The target was an ACT domain-containing protein from Alphaproteobacteria: MTAFLGASPVSNYQIVSCFSVSAAVDPSVMPRVMAVFAQLGFVPDKWYSTIDGLDGDKLIIDIQMGGLNGSQAEHLAQSIRQIVQVDTVLTSEKRPLATLAHD

The starting design was a minibinder of 88 residues: DEDDLDEINELLEEFLELMEKIMEEVFSNQPDGFEPLFKLMAKLIEKLKKLVEKSDEDDEKLERKYKLLKKFFKLFIKSFKEFAEQLD

Modelled complex:
């Protein structure tokens, strides 16, 4: 029995960068955040915008994108933070289950 | 070609300005104002497509910018529809 497991990595091993943007409710915010990604040649995999927060007066933008390294994700986050209407940018990473735990 | 790159940057600016106007209509709760703005965005995408088709060199930079803006247009439409439904 020669199982051809190969040296190929598990296909779902990809770090997904997540950005949670909290900003003033202002019509310019979504376009400006999109422009940060566009200027660097990146297209988010997922984008979700909602009005929320404690009093419903915050624009929340949740963005996910795979294939970014740590330097790229940090650069994107810092660029988004420079938008005047943006209050905070929280970043995190998602890792697919059932992958090799090798850095 | 520098003139083609300048035109692409202008199209990007127009695209972003239209996105802002669409968001202004959402925040003003004027849903009948969306369709003309979406039609203008579609015209900008078609203009970019024609620029790519006119390139004698099949410039990879122009093709990448076209694909990028097309993907952002689709992303914005999807995100806009989901967002606008929350403001009902």
């Amino acid at each position: 029995m020669t199982a051809f497991l190969g040296a190929s990595p598990v296909s779902n091993y990809q770090i997904v960068s997540c950005f949670s943007v909290s900003a003033a409710v202002d019509p310019s915010v979504m376009p400006r955040v999109m422009a940060v990604f566009a200027q660097l040649g990146f297209v988010p995999d997922k984008w979700y915008s909602t009005i929320d927060g404690l009093d419903g007066d915050k624009l929340i933008i949740d963005i996910q994108m795979g294939g970014l390294n740590g330097s790229q994700a940090e650069h994107l986050a810092q660029s988004i933070r420079q938008i005047v209407q943006v209050d905070t940018v929280l970043t995190s990473e998602k890792r697919p289950l059932a992958t090799l735990a090798h850095d | 070609d520098e003139d083609d790159l300048d035109e692409i940057n202008e199209l990007l600016e127009e695209f972003l300005e239209l996105m802002e106007k669409i968001m202004e209509e959402v925040f003003s709760n004027q849903p009948d104002g969306f369709e003309p703005l979406f039609k203008l965005m579609a015209k900008l995408i078609e203009k970019l497509k024609k620029l790519v088709e006119k390139s004698d060199e099949d410039d990879e930079k122009l093709e990448r910018k076209y694909k990028l803006l097309k993907k952002f247009f689709k992303l914005f439409i999807k995100s806009f529809k989901e967002f606008a439904e929350q403001l009902d």

The site on the target combined a helical face bearing M30, P31, M34, A35 and A38 with a strand running from W47 to I51, flanked by loops at V25 to P27 and G41 to P44. The binder's first helix lay against the helical face and the P27 loop, while its third helix reached from the other loop, across M34, to the strand. Nothing was measured in a lab: every structure and every outcome was computed.

The first candidate, F76L+S79L, was predicted to form the complex far less readily than the starting design. In the binder's third helix, F76 had rested on target M34 and S79 on target W47. The mutant could not be placed reliably on the target, and neither mutation could be blamed alone.

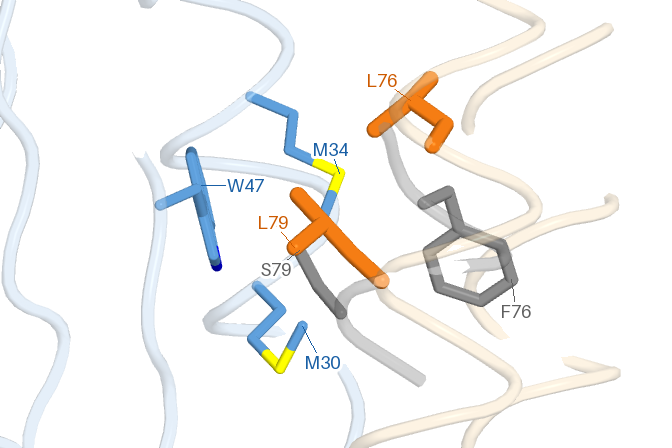
F76L+S79L, with old side chains in gray, new ones in orange, and target M30, M34 and W47 in blue. Throughout, dashed lines are the polar contacts of just the one model drawn; some don't hold up in repeat predictions, and the text doesn't count them.

As a result of E24K+F72R, much predicted affinity was lost. Binder E24 had touched target P27, while F72 had nestled among target M34, F37, A38, F42, V43 and P44. No dependable binding arrangement emerged. Burying a charge in that nonpolar patch was a likely cause, although the charge reversal at position 24 may have contributed.

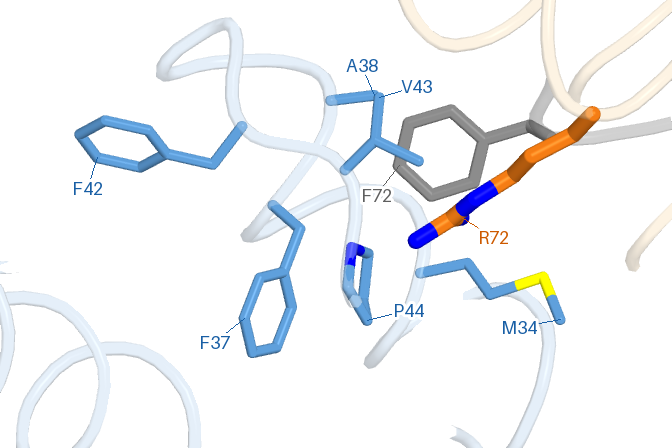
F72R overlaid on the earlier design's pose, among target M34, F37, A38 and F42 to P44.

In terms of predicted binding, L16F+L68V was an improvement over the starting design. In the first helix, L16 had reached only target A35, whereas the phenylalanine covered M34, A35 and A38. In the third helix, V68 kept the leucine's contacts with target A38 and G41 and added V43. Either change could have improved the nonpolar fit, and both were carried forward in the best design so far.

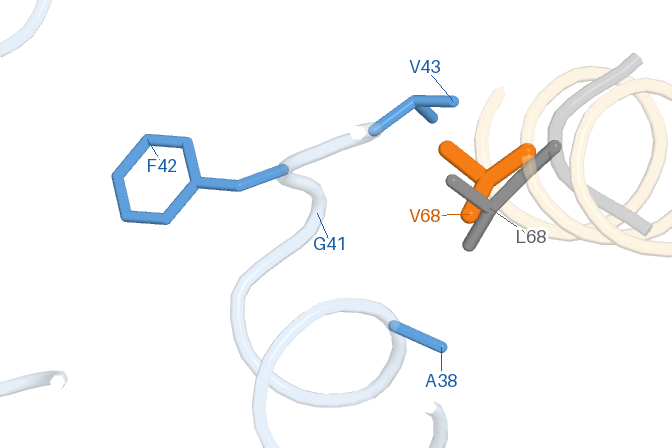
L68V beside target A38, G41, F42 and V43.

When it came to M19R, modelled binding got far worse. M19, in the first helix, had lain against target P31 and M34, and the arginine version found no convincing position on the target. Both side chains are long and flexible, but arginine ends in a charge that these nonpolar neighbors probably could not accommodate.

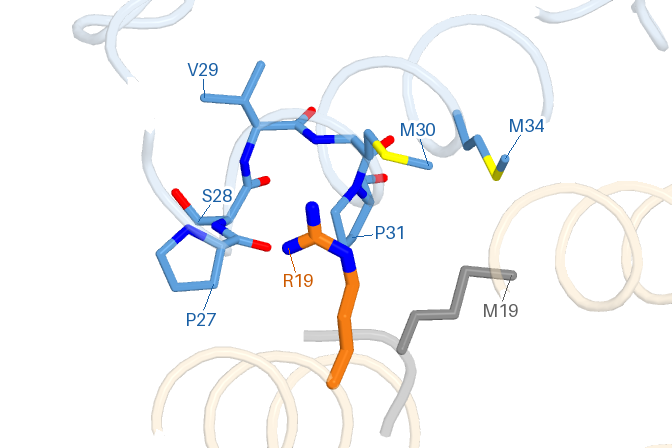
M19R overlaid on the earlier design's pose, near target M30, P31 and M34.

With M23W+L87Y in place, the binder was predicted to fall far short of the best design so far. W23 met the same target residues as the methionine had, P27, M30 and P31. Y87 settled against target I51, which the leucine had only grazed, but binder F83 lost target L59. The larger rings may have disturbed an already close fit.

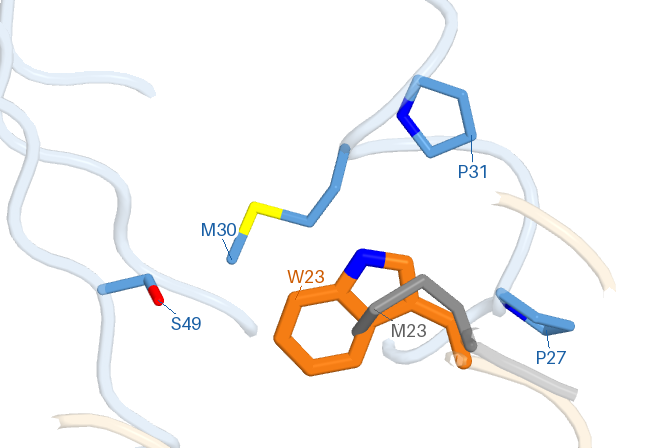
M23W with target P27, M30, P31 and S49.

The candidate carrying F27V was expected to form the complex less readily. From the first helix, the phenylalanine had covered target V25, D26 and P27, whereas valine made no lasting contact, presumably for lack of reach. Elsewhere, binder Q86 gained a hydrogen bond to the backbone of target I51, and binder F83 lost target T50.

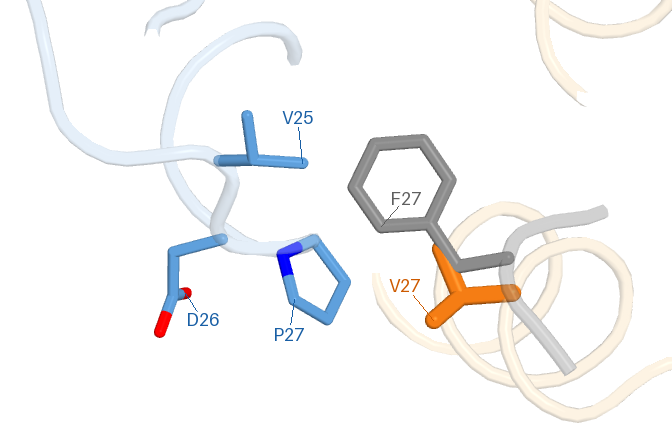
F27V beside target V25, D26 and P27.

M23F brought a large loss of predicted affinity. The ring retained the methionine's contacts with target P27, M30 and P31, and binder E20 even gained one with P31, so the contacts did not explain the result. Taken with the earlier tryptophan, it suggested that this spot suited a flexible chain better than a rigid aromatic ring.

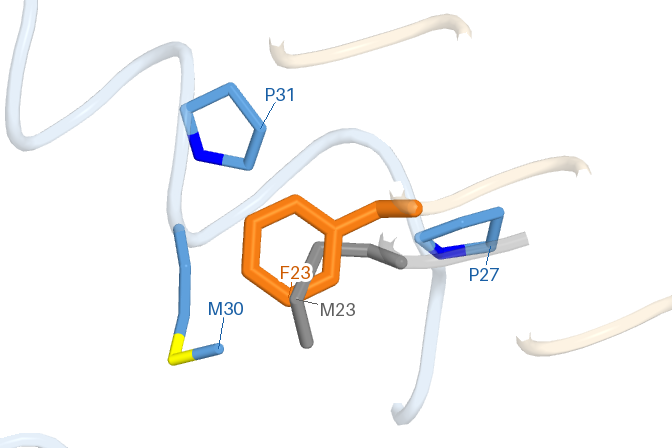
M23F with target P27, M30 and P31.

For modelled binding, F83Y was a step backward from the best design so far. F83, late in the third helix, had fitted against target S49, T50, I51 and L59, but tyrosine kept only I51. Binder S79 also lost target W47, although binder E20 gained contact with target P31 and a salt bridge to R32. The added hydroxyl may have kept the ring from seating against the strand.

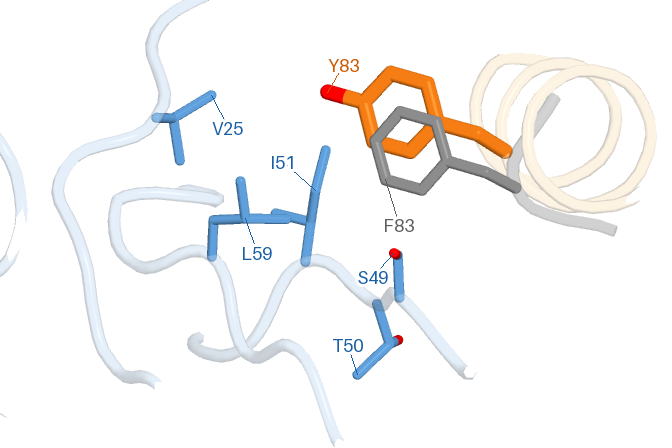
F83Y among target V25, S49, T50, I51 and L59.

As for K71L+F76L, computed binding became much weaker. Binder K71 had leaned on target V43, which L71 scarcely reached. L76 still met target M34, and binder F83 picked up target M30. Both candidates containing F76L had now fared badly, which cast suspicion on losing that ring, but the mutation was never tested alone.

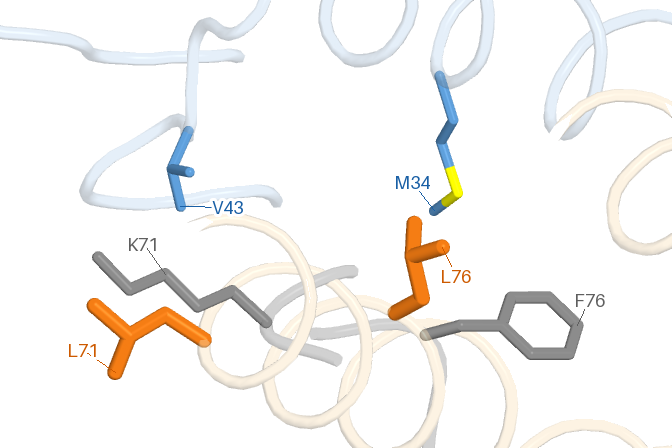
K71L+F76L with target M34 and V43.

With K71W in place, the binder underperformed the best design so far in the prediction. Tryptophan reached target P44 as well as V43, but its neighbors in the third helix gave ground: F72 lost target V43, L75 lost P44, and S79 traded W47 for M30. Binder E20 again gained target P31 and the salt bridge to R32. The bulky ring seemed to win its contacts at its neighbors' expense.

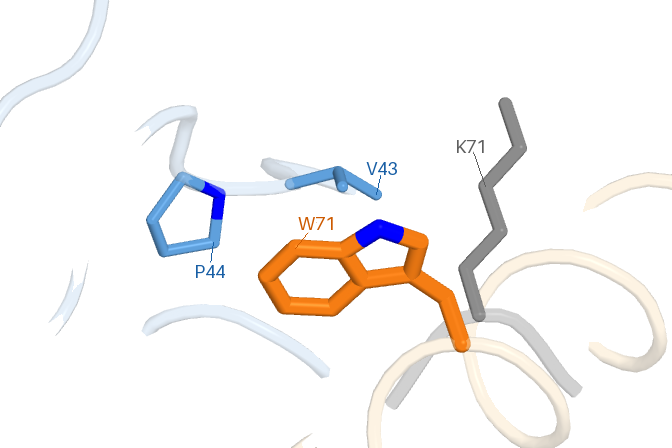
K71W beside target V43 and P44.

After F83N, the complex was predicted to form far less readily. Asparagine made a hydrogen bond to target S49 but gave up the ring's packing against S49, T50, I51 and L59. Binder S79 lost target W47, while binder F76 gained target M30. A small polar side chain was apparently a poor substitute for a broad nonpolar surface.

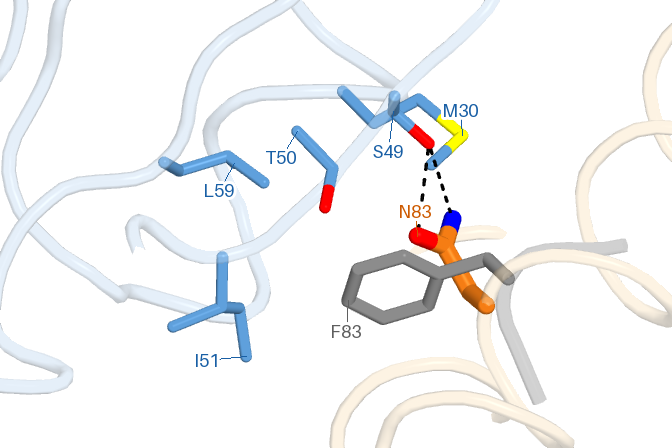
F83N among target M30, S49, T50, I51 and L59.

Through L12R, predicted affinity was gained. The leucine, in the first helix, had made no persistent contact with the target. Arginine only brushed target Q39, and binder E20 gained contact with target P31. These small changes did not clearly explain the gain, though a polar side chain may have suited the rim of the interface. L12R joined L16F+L68V in the best design so far.

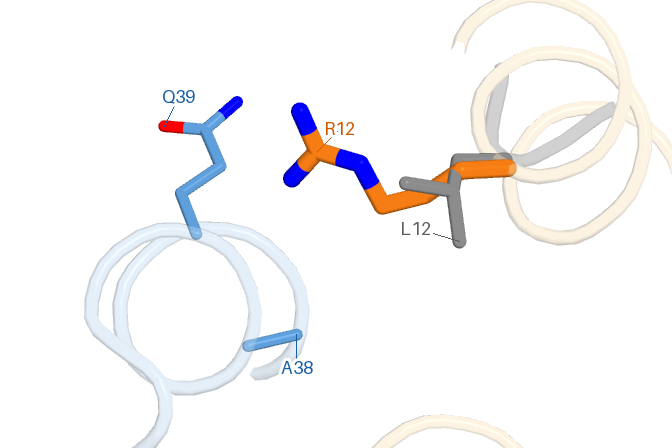
L12R near target A38 and Q39.

In terms of computed binding, L75W was a long step backward. L75, in the third helix, had sat between target M34, P44 and W47, and the tryptophan version could not be positioned with any certainty. Since both residues are hydrophobic, size or shape was the likelier problem.

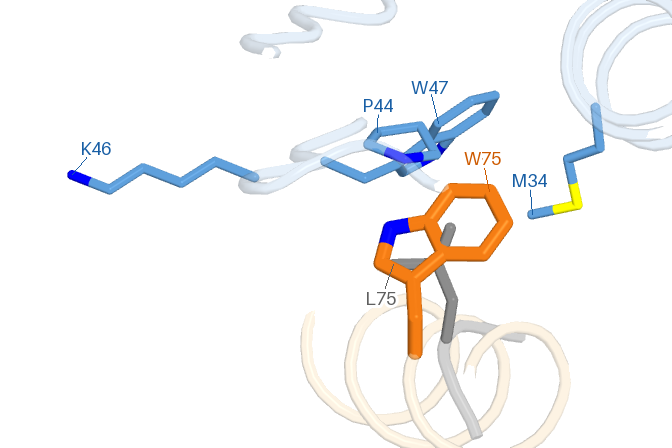
L75W with target M34, P44, K46 and W47.

When it came to E20M, predicted binding stayed about where it was. Methionine kept the glutamate's contacts with target S28 and P31 and added R32. Touching more of the target from this first-helix position brought no clear benefit, and E20 was retained.

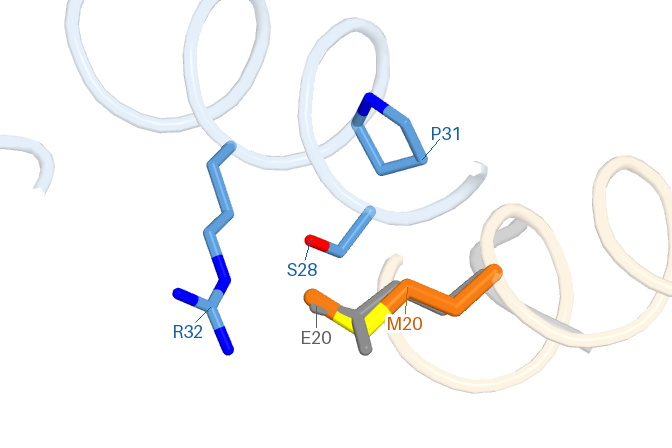
E20M beside target S28, P31 and R32.

Carrying M19Q, the binder was predicted to perform far below the best design so far. Methionine had packed against target P31 and M34, and with glutamine no trustworthy complex emerged. Because glutamine is uncharged and similar in size, this result and M19R together pointed to polarity as the trouble.

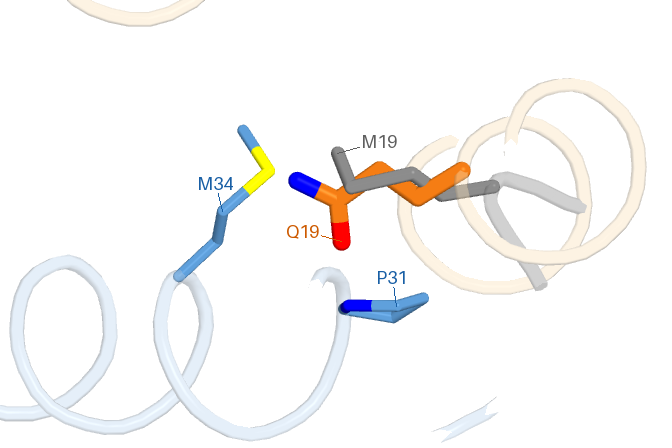
M19Q with target P31 and M34.

With R64Q+V68F, the complex was expected to form much less readily. Binder R64 had made a hydrogen bond to the backbone of target G41, whereas glutamine held no stable contact. F68 added target F42 to the valine's A38, G41 and V43. Elsewhere in the binder, R12 gained a hydrogen bond to the backbone of target A38, F83 gained target M30, and E20 lost target S28. The missing bond at position 64, crowding at position 68, or both could have been responsible.

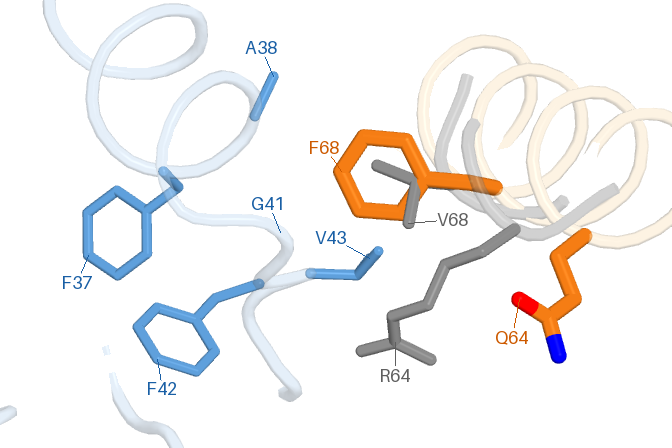
R64Q+V68F near target F37, A38, G41, F42 and V43.

As a result of F72I, modelled affinity rose. Isoleucine kept target M34, A38 and V43 while giving up F37, F42 and P44, so the contacts alone did not account for the gain. A smaller side chain that was still nonpolar may have let the third helix settle more comfortably. F72I was carried forward.

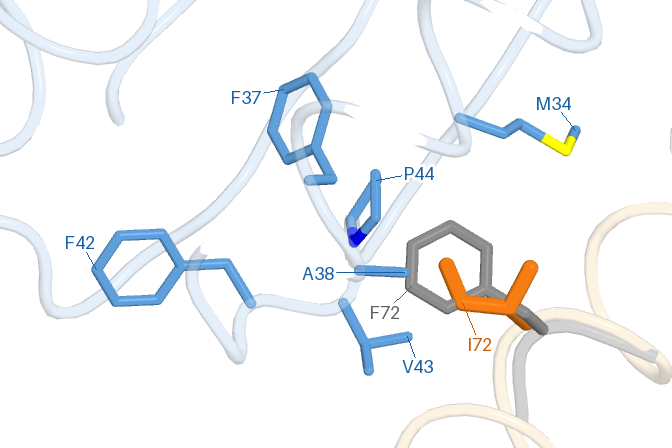
F72I among target M34, F37, A38 and F42 to P44.

For predicted binding, E82D was neither a clear gain nor a clear loss. The glutamate, in the third helix, had only skimmed target W47, and the shorter aspartate made no consistent contact. There was probably little to lose, and E82 stayed.

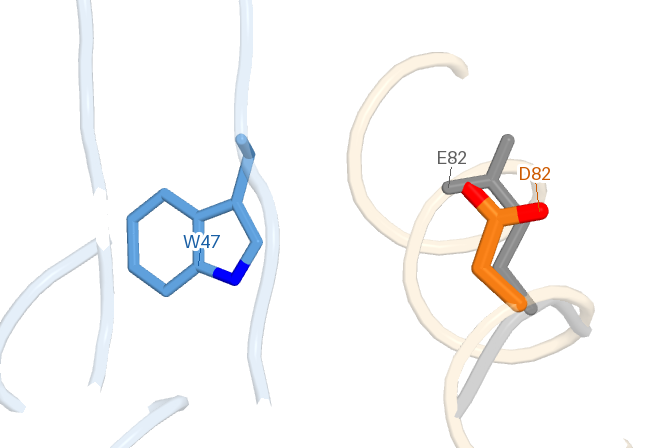
E82D near target W47.

As for F16Y+L75G, modelled binding got far worse. Binder F16 had covered target M34, A35 and A38, and L75 had met target M34, P44 and W47. The mutant had no reliable placement. Glycine removes a side chain and tends to destabilize helices, while tyrosine would bring a hydroxyl to a nonpolar patch, so either could have done the damage.

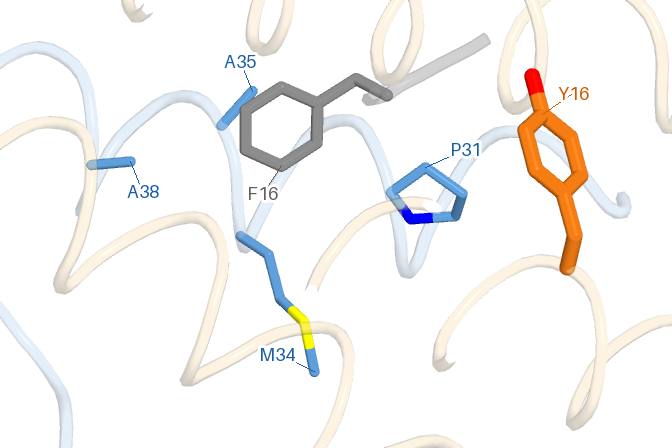
F16Y overlaid on the earlier design's pose, with target P31, M34, A35 and A38.

The best design overall carried L12R+L16F+L68V+F72I and was predicted to bind far better than the start, with a confidently modelled interface: DEDDLDEINELREEFFELMEKIMEEVFSNQPDGFEPLFKLMAKLIEKLKKLVEKSDEDDEKLERKYKVLKKIFKLFIKSFKEFAEQLD

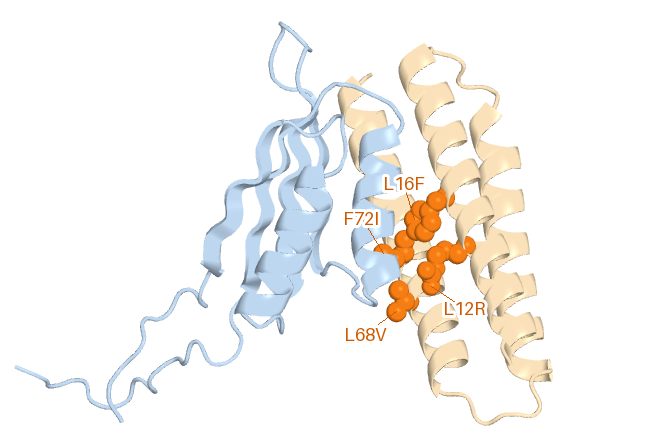
The whole final complex, with the target in pale blue, the binder in pale orange and the mutated side chains as orange spheres.

Against this target, the predictions favored a closely fitted nonpolar face around target P31, M34 and A38, built from binder F16, M19, M23, V68, I72, L75 and F76. They preferred methionine at 19 and 23, and medium-sized aliphatic side chains at 72 and 75; F16 and V68 were supported only as a pair. Phenylalanine was favored at binder 27, over the target's P27 loop, and at 83, against the strand, where binder Q86 supplied hydrogen bonds. At the rim, they favored arginine at binder 12 and keeping R64 and K71, while 20 and 82 tolerated the changes tried.

The predictions argued against polar side chains at binder 19 and 83, a short one at 27, and aromatic bulk at 23, 71 and 75. Paired mutations also cast doubt on a charge at 72, glycine at 75 and leucine at 76. Throughout, they favored matching each side chain's size and polarity to its place over simply touching more of the target.